# A nanobody against an Advenella RloB domain

## The target and its site

The target is an RloB domain-containing protein from Advenella, and the sequence used may be only one domain of it.

Target sequence: MGKKIQQRKTLLVVGEGETECAFLTYLKRVYRQGKNTVKVTVKNAHGKGPEHVFDHAQRCCRTADYDKVAVVMDTDIPWPQELVTQAKQQGVVLIGNKPCVEGLFLELLSKPVPVLSAACKTKIKQVLKKKNFLNPEDYGNWCTKVLLEDPKFNEQPLGNLIKLYQGR

Starting nanobody (VHH): QVQLQESGGGLVEAGGSLRLSCLGSGLTISDYGMGWFRQAPGKEREFVASIGRSIPLINYADSVKGRFTISRDNAKNTVYLQMSSLKPEDTAVYYCAGLRPDGVAVWGQGTQVTVSS

Predicted structure:
């Protein structure tokens, strides 16, 4: 009797740690606008490397179903080939930040990206004059939609992640 | 009104096999992720297997890996659980479930599986 209502597309994104998940939650707010919004669920795997993050995403899907599933991980530790193959077979999107998510933040600000994750973490705190990046509400001061949609991220992990948030 | 109908349960000897079916009599299973859960007497309902709707993600509980296989046939509006190498500890009521992002949206009525030693 009621009208058919087109359901929103759904995305599960699992972050490796708190900084990733804060950023992923911020993206949820940036891309929540508009008529064809994606319902994004962000889960935190709480570290422990790429196998654990991937396993966490699989376990989240034991009792829930999503149209798309992605994991967001650092690349400073190589991903096992078995994980990459399994993710492809299962349709789980792997989003890698080089060397870490703080490296991505430096790149968003057009700053040189150090090779080592520890250097990225130190440098981004200095550049933005922030103690940490754990609060999604603090990203709007610097991480604008214009920066996020810079063409330099086309065919890059960030661009692919944003496409997922947009249902593309 | 019944939306999911399980069948194929029964009594089987340890080491035997059964195939459970779940017919979407009151819903279209292609709109859902599908899962199997089970509940033994005096225990909480536990996850057994699930199969995704949009992506081919298949999950199994550790206790059934290698012995059980979940599959779906959207054209027949049916999900299956092929069970082999059955053990007495597999004895339970088995429930089919329809999955959505906020969890299980629909439960079946259940079918009894009893594995004798």
């Amino acid at each position: 009797m009621g009208k058919k209502i087109q359901q929103r597309k759904t995305l599960l994104v699992v972050g490796e740690g708190e900084t990733e998940c804060a950023f992923l939650t911020y993206l949820k707010r940036v891309y929540r606008q508009g008529k064809n919004t994606v319902k994004v669920t962000v889960k935190n795997a709480h570290g422990k490397g790429p196998e654990h993050v991937f396993d966490h995403a699989q376990r989240c899907c034991r009792t829930a179903d999503y149209d798309k599933v992605a994991v967001v991980m650092d690349t400073d530790i190589p991903w096992p080939q078995e994980l990459v193959t399994q993710a492809k077979q299962q349709g789980v999107v792997l989003i890698g930040n080089k060397p870490c998510v703080e490296g991505l933040f430096l790149e968003l600000l057009s700053k040189p990206v150090p090779v080592l994750s520890a250097a990225c973490k130190t440098k981004i705190k200095q550049v933005l004059k922030k103690k940490n990046f754990l609060n999604p509400e603090d990203y709007g001061n610097w991480c604008t939609k214009v920066l996020l949609e810079d063409p330099k991220f086309n065919e890059q992990p960030l661009g692919n992640l944003i496409k997922l948030y947009q249902g593309r | 009104q019944v939306q999911l109908q399980e069948s194929g349960g029964g009594l089987v000897e340890a080491g035997g096999s059964l195939r459970l079916s779940c017919l979407g009599s009151g819903l279209t299973i292609s709109d859902y992720g599908m899962g199997w859960f089970r509940q033994a007497p005096g225990k909480e309902r536990e996850f057994v297997a699930s199969i995704g709707r949009s992506i081919p993600l298949i999950n199994y509980a550790d206790s059934v890996k290698g012995r059980f296989t979940i599959s779906r046939d959207n054209a027949k509006n049916t999900v299956y659980l092929q069970m082999s190498s059955l053990k007495p500890e597999d004895t339970a009521v088995y429930y089919c479930a329809g999955l959505r992002p906020d969890g299980v949206a629909v439960w079946g009525q259940g079918t009894q599986v009893t594995v004798s030693s």

Numbering runs sequentially along each chain, not by an antibody scheme. Nothing here has been tested at the bench: every structure and every effect on binding is a model's prediction.

The site centres on a target loop from Thr63 to Asp67, flanked by helical residues Gln58, Cys61, Arg62 and Gln90 and strand residues Thr10, Lys68 and Val69. The binder's CDR2 reaches from Asp67 across to the helices, CDR3 lies along the loop, and framework residues Phe37 and Phe47 rest on target Thr63 and Arg62.

Each round edits the running best. Edited positions always belong to the binder.

## The CDR2 tip and Asp67

Round 1 puts isoleucine in place of Ser54 and proline in place of Gly103. In their presence, predicted binding appears diminished. Isoleucine cannot keep serine's hydrogen bond to target Asp67, while CDR3 position 103 stays at the fringe of target Thr63. Binder Ser50 also loses its bond to the target's Cys61 backbone, although binder Tyr32 gains contact with target Ile5. Either edit could be responsible, and neither is kept.

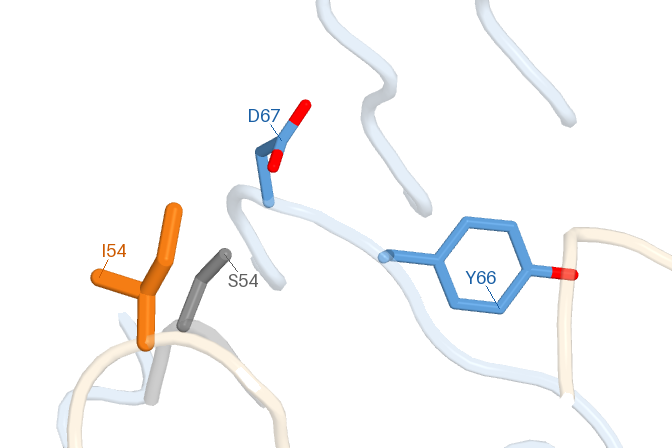
Isoleucine in place of binder Ser54 near target Tyr66 and Asp67, with the old side chain gray, the new one orange and target residues blue, as in all close-ups. Dashes in these pictures mark polar contacts in a single prediction; a bond that most other predictions lack is treated as absent in the text.

Round 2 puts lysine in place of Arg53 and leucine in place of Ile55. Modelled binding improves after these edits. Lysine retains the salt bridge to target Asp67 and the backbone hydrogen bond to Asp65, giving up the Asp65 salt bridge. Where isoleucine lay against target Val69 alone, leucine also reaches Asp67, Lys68 and Gly91. Branching farther from the backbone may suit this surface, though the edits are not tested separately. Binder Ser54 loses its Asp67 bond here too, so that bond seems dispensable. Both edits enter the running best.

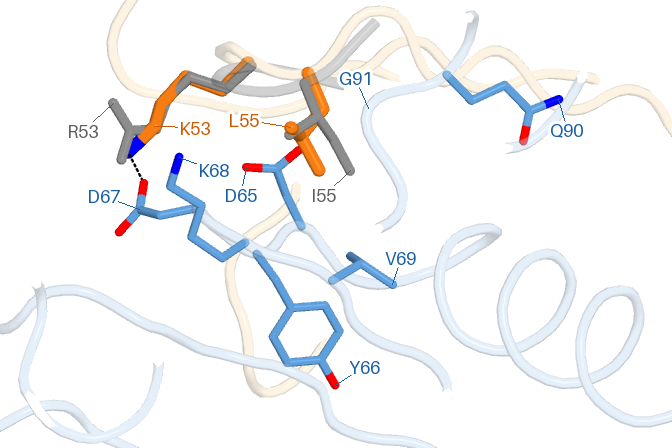
Leucine in place of binder Ile55 and lysine in place of Arg53, with target Asp65 to Val69, Gln90 and Gly91.

## The flanks of the target loop

Round 3 puts arginine in place of Leu57 in CDR2 and tyrosine in place of Leu99 in CDR3. The predicted effect, judged against the running best, is a large reduction. Arginine trades contact with target Cys61 for Val69 and hydrogen-bonds to the Tyr66 and Gln90 backbones. Tyrosine extends leucine's contact with target Thr63 and Ala64 and bonds to the Arg62 backbone. However, binder Leu55 comes away from target Asp67, Lys68 and Val69, suggesting that the new bonds cost CDR2 its fit. Both edits are dropped.

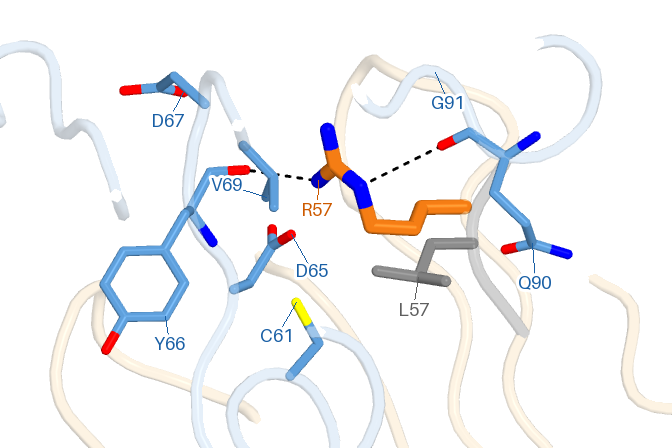
Arginine in place of binder Leu57, among target Cys61, Tyr66, Val69 and Gln90.

Round 4 puts phenylalanine in place of Gly33 in CDR1. With this edit, predicted binding appears greatly diminished. Glycine only grazes target Asp65, and there may be no room for a ring beside it. The variant cannot be placed reliably on the target, so that explanation is tentative. Glycine stays.

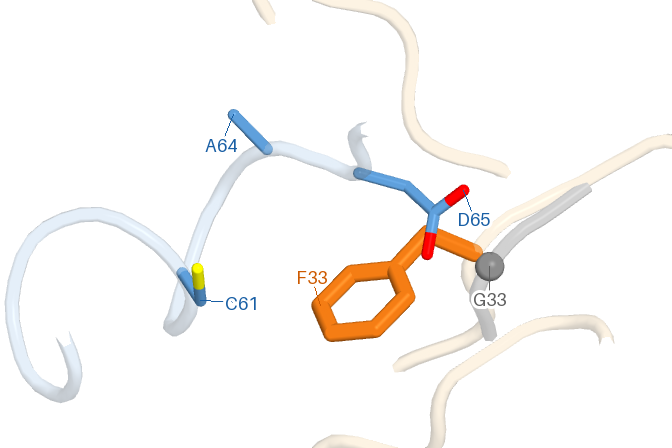
Phenylalanine in place of binder Gly33, laid onto the earlier design's pose beside target Cys61, Ala64 and Asp65.

## CDR2 along the helices

Round 5 puts histidine in place of Pro56. Computed binding deteriorates after this edit. Proline sits against target Gln90, whereas histidine only brushes Gln89 and Gln90. Proline also restricts the backbone, so it may supply loop shape as well as contact. It is retained.

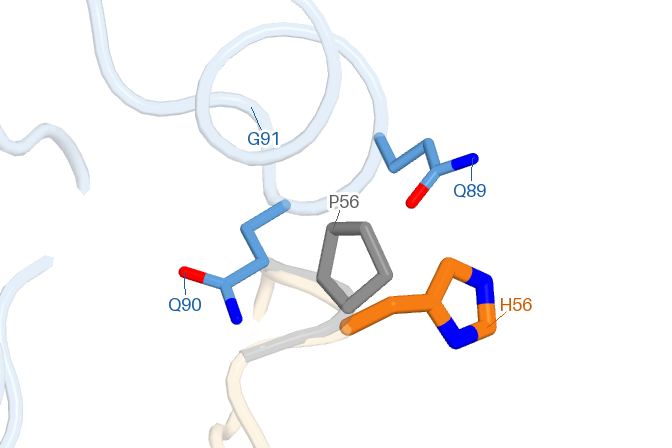
Histidine in place of binder Pro56, near target Gln89, Gln90 and Gly91.

Round 6 puts tryptophan in place of Leu57. Against the running best, the expected effect on binding is a large reduction. The ring keeps leucine's contacts with target Cys61 and Gln90 and adds Gln58, Val69 and Val92, but binder Leu55 loses target Asp67 and Lys68. Extra bulk probably displaces this neighbour, and the edit is discarded.

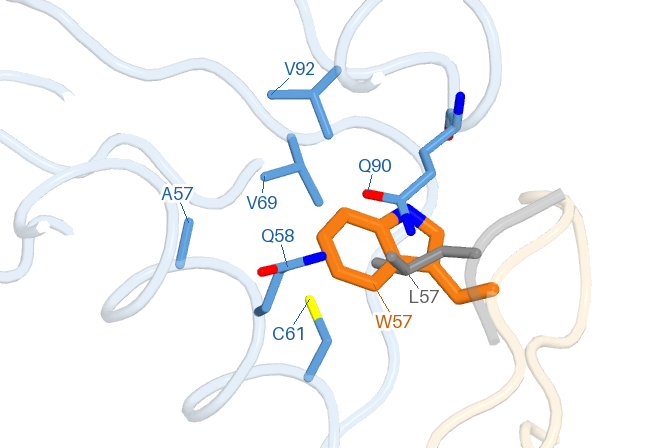
Tryptophan in place of binder Leu57, among target Gln58, Cys61, Val69, Gln90 and Val92.

Round 7 puts serine in place of Pro56 and isoleucine in place of Asn59. In their presence, modelled binding appears diminished. Serine, like histidine, makes only glancing contact with target Gln89 and Gln90. Isoleucine lies against target Gln58 and Cys61 but gives up asparagine's hydrogen bond to the Gln58 backbone and its contact with Arg62. Binder Leu55 also leaves target Asp67. The blame cannot be apportioned, and neither edit is kept.

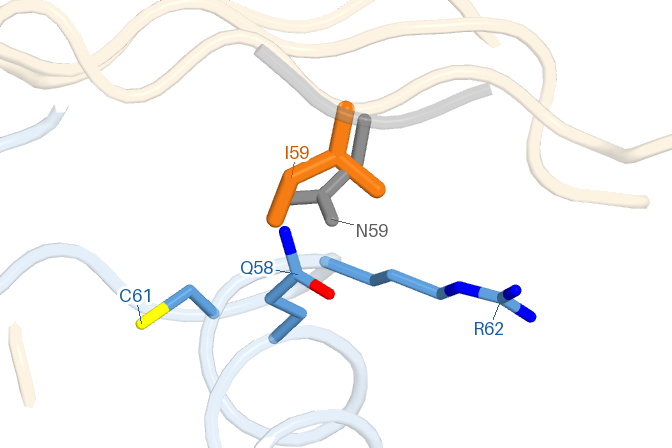
Isoleucine in place of binder Asn59, beside target Gln58, Cys61 and Arg62.

Round 8 puts threonine in place of Pro56. Predicted binding deteriorates sharply. Threonine exchanges proline's packing for a hydrogen bond to the target's Gln90 backbone, while binder Leu55 loses target Asp67, Lys68 and Val69. All three replacements fit the inference that proline holds CDR2 in a shape that suits this surface, and it stays.

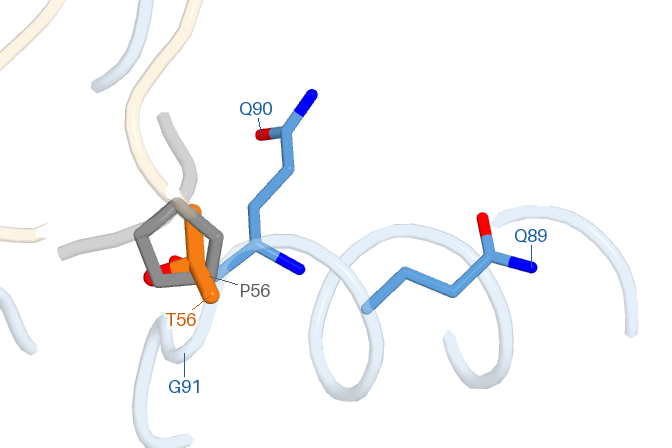
Threonine in place of binder Pro56, near target Gln89, Gln90 and Gly91.

## Around Ala64 and Asp65

Round 9 puts histidine in place of Leu99. The computed effect, judged against the running best, is a reduction in binding. Histidine preserves contact with target Thr63 and Ala64 and adds a hydrogen bond to the Arg62 backbone, so the contacts do not explain the loss. Like tyrosine earlier, a polar ring may suit this spot less well than an aliphatic chain. Leucine remains.

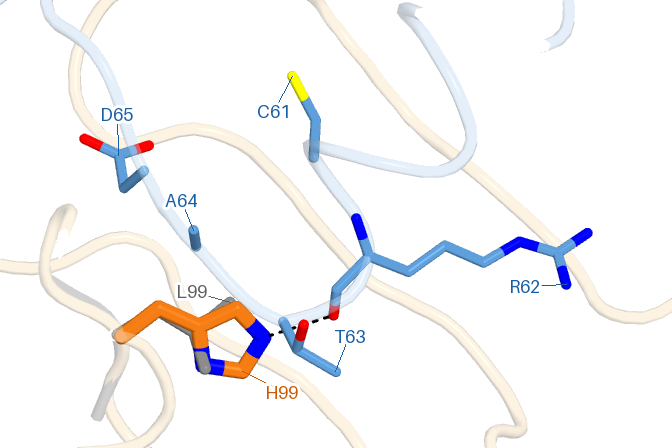
Histidine in place of binder Leu99, alongside target Cys61 to Asp65.

Round 10 puts aspartate in place of Gly52 and phenylalanine in place of Leu57, both in CDR2. With these edits, predicted binding appears greatly diminished. Where glycine scarcely met target Asp65, aspartate brings a like charge close to it. Phenylalanine adds target Gln58 to leucine's contacts, but binder Leu55 loses target Gly91 and binder Asn59 loses target Arg62. Repulsion and bulk are both plausible causes, and both edits are dropped.

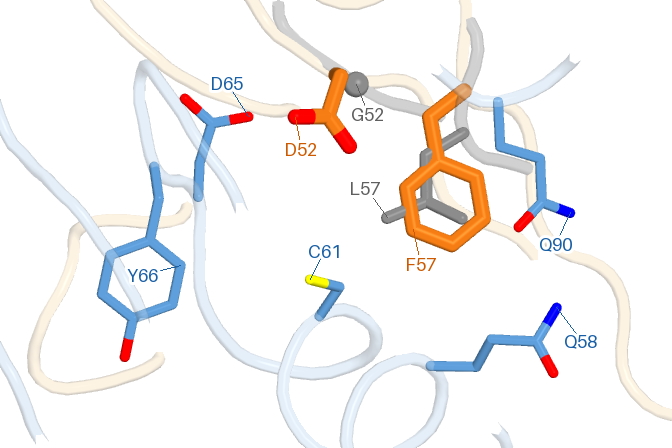
Phenylalanine in place of binder Leu57 and aspartate in place of Gly52, with target Gln58, Cys61, Asp65, Tyr66 and Gln90.

Round 11 puts alanine in place of Pro101 in CDR3. Modelled binding improves after this edit. Alanine still nestles against target Thr10 and Tyr66, and a backbone hydrogen bond to Tyr66 gives way to one between the main chain and that of target Asp65. Unlike proline, alanine has an amide hydrogen to donate, which may explain the gain. It joins the running best.

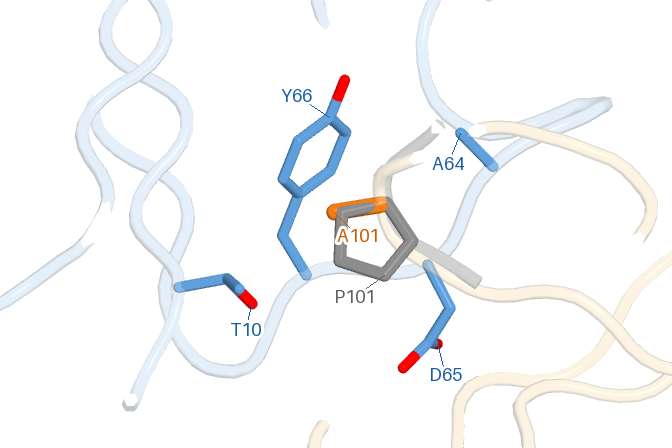
Alanine in place of binder Pro101, with target Thr10, Ala64, Asp65 and Tyr66.

Round 12 puts lysine in place of Gly33 and arginine in place of Ala101. The predicted effect on binding is a large reduction from the running best. No reliable pose emerges, so the new contacts are unknown. Long charged chains may crowd target Asp65 and Tyr66, where small residues sat, and the result echoes phenylalanine at position 33. Neither edit is kept.

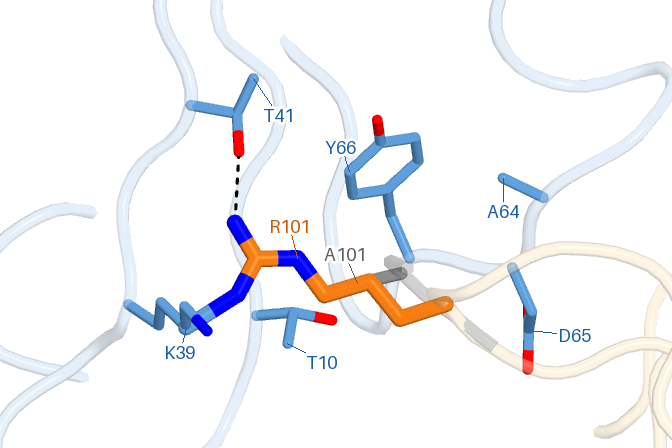
Arginine in place of binder Ala101, near target Thr10, Lys39, Asp65 and Tyr66.

Round 13 puts glutamine in place of Gly52. In its presence, computed binding appears enhanced. Where glycine offered almost nothing, glutamine lies against target Cys61 and Asp65 and hydrogen-bonds to the backbones of Cys61, Ala64 and Tyr66. Binder Ser50 and Asn59 gain bonds to the target's Arg62 and Gln58 backbones respectively, though binder Leu55 releases target Asp67. A neutral amide can both donate and accept hydrogen bonds, which probably suits this acidic loop's exposed backbone. Glutamine is carried forward.

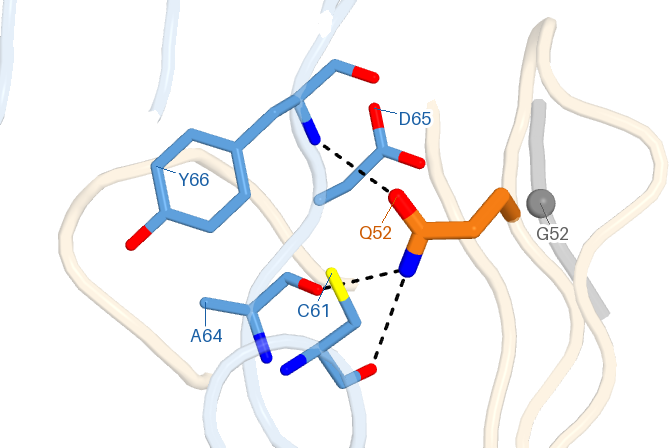
Glutamine in place of binder Gly52, with target Cys61, Ala64, Asp65 and Tyr66.

## CDR1 and CDR2 beside the aspartates

Round 14 puts arginine in place of Ser54. Predicted binding remains comparable. Both residues merely skim target Asp67, and no salt bridge forms, so nearby opposite charge seems to add little here. Serine stays.

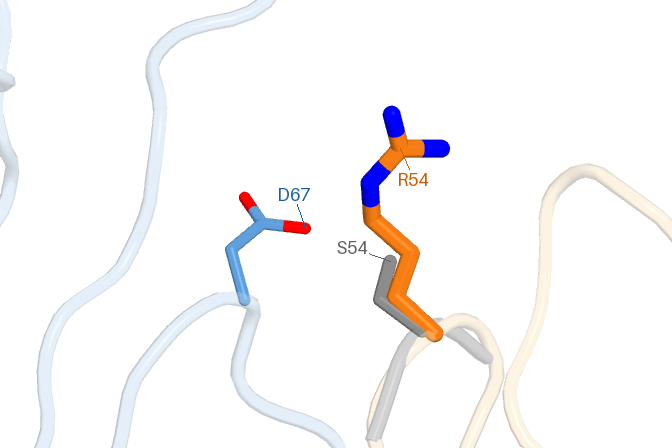
Arginine in place of binder Ser54, near target Asp67.

Round 15 puts glutamine in place of Tyr32 in CDR1 and methionine in place of Gln52. Against the running best, the expected effect on binding is a reduction. Position 32 goes from no steady contact to a faint one with target Asp65. Methionine fills space against target Cys61, Asp65 and Tyr66 but loses glutamine's hydrogen bonds. That likely outweighs gains elsewhere, including a salt bridge from binder Asp62 to target Arg62, although the edits are not separated. Both are dropped.

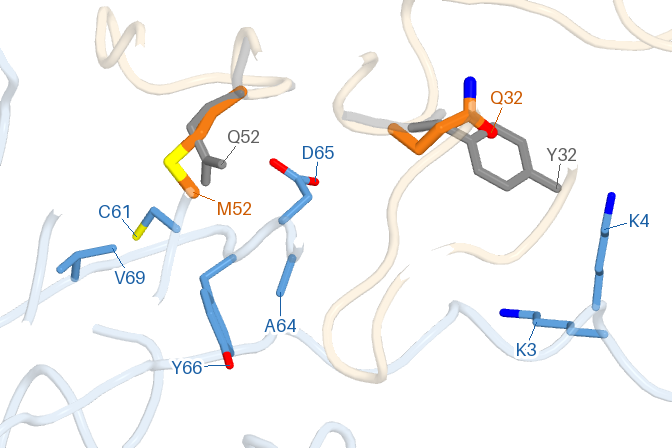
Methionine in place of binder Gln52 and glutamine in place of Tyr32, with target residues including Cys61, Ala64, Asp65 and Tyr66.

## The resulting design

The overall best is the round 13 design, carrying Gln52, Lys53, Leu55 and Ala101. It is predicted to bind far better than the starting nanobody, and its interface is modelled with confidence.

Final sequence: QVQLQESGGGLVEAGGSLRLSCLGSGLTISDYGMGWFRQAPGKEREFVASIQKSLPLINYADSVKGRFTISRDNAKNTVYLQMSSLKPEDTAVYYCAGLRADGVAVWGQGTQVTVSS

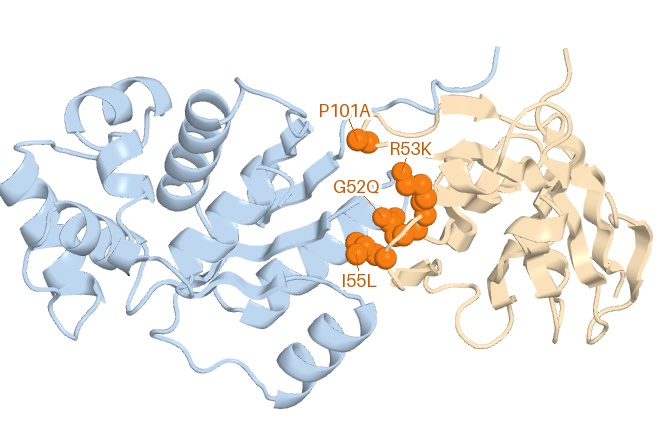
The whole final complex, with the target pale blue, the binder pale orange and the side chains that differ from the start as orange spheres.

## What this target wants

The predictions favor a binder that satisfies the backbone of the target's Cys61 to Tyr66 stretch. In the binder, that means a neutral amide at 52, supported by Ser50, and a small residue at 101 whose main chain, like that of Arg100, pairs with target Asp65. Binder Lys53 and Asp102 add salt bridges to target Asp67 and Lys39, and binder Asn59 bonds to the target's Gln58 backbone.

For packing, they favor binder Leu55 on target Lys68, Val69 and Gly91, Pro56 on target Gln90, Leu57 on target Cys61 and Gln90, and Leu99 on target Thr63 and Ala64, backed by the framework phenylalanines. Binder position 54 accepts serine or arginine.

They argue against large side chains at binder position 33, replacing Pro56, anything bulkier than leucine at 57, polar rings at 99 and, less certainly, negative charge beside target Asp65. Added contacts alone are a poor guide to predicted binding, especially when they pull binder Leu55 off the target's Lys68 and Val69.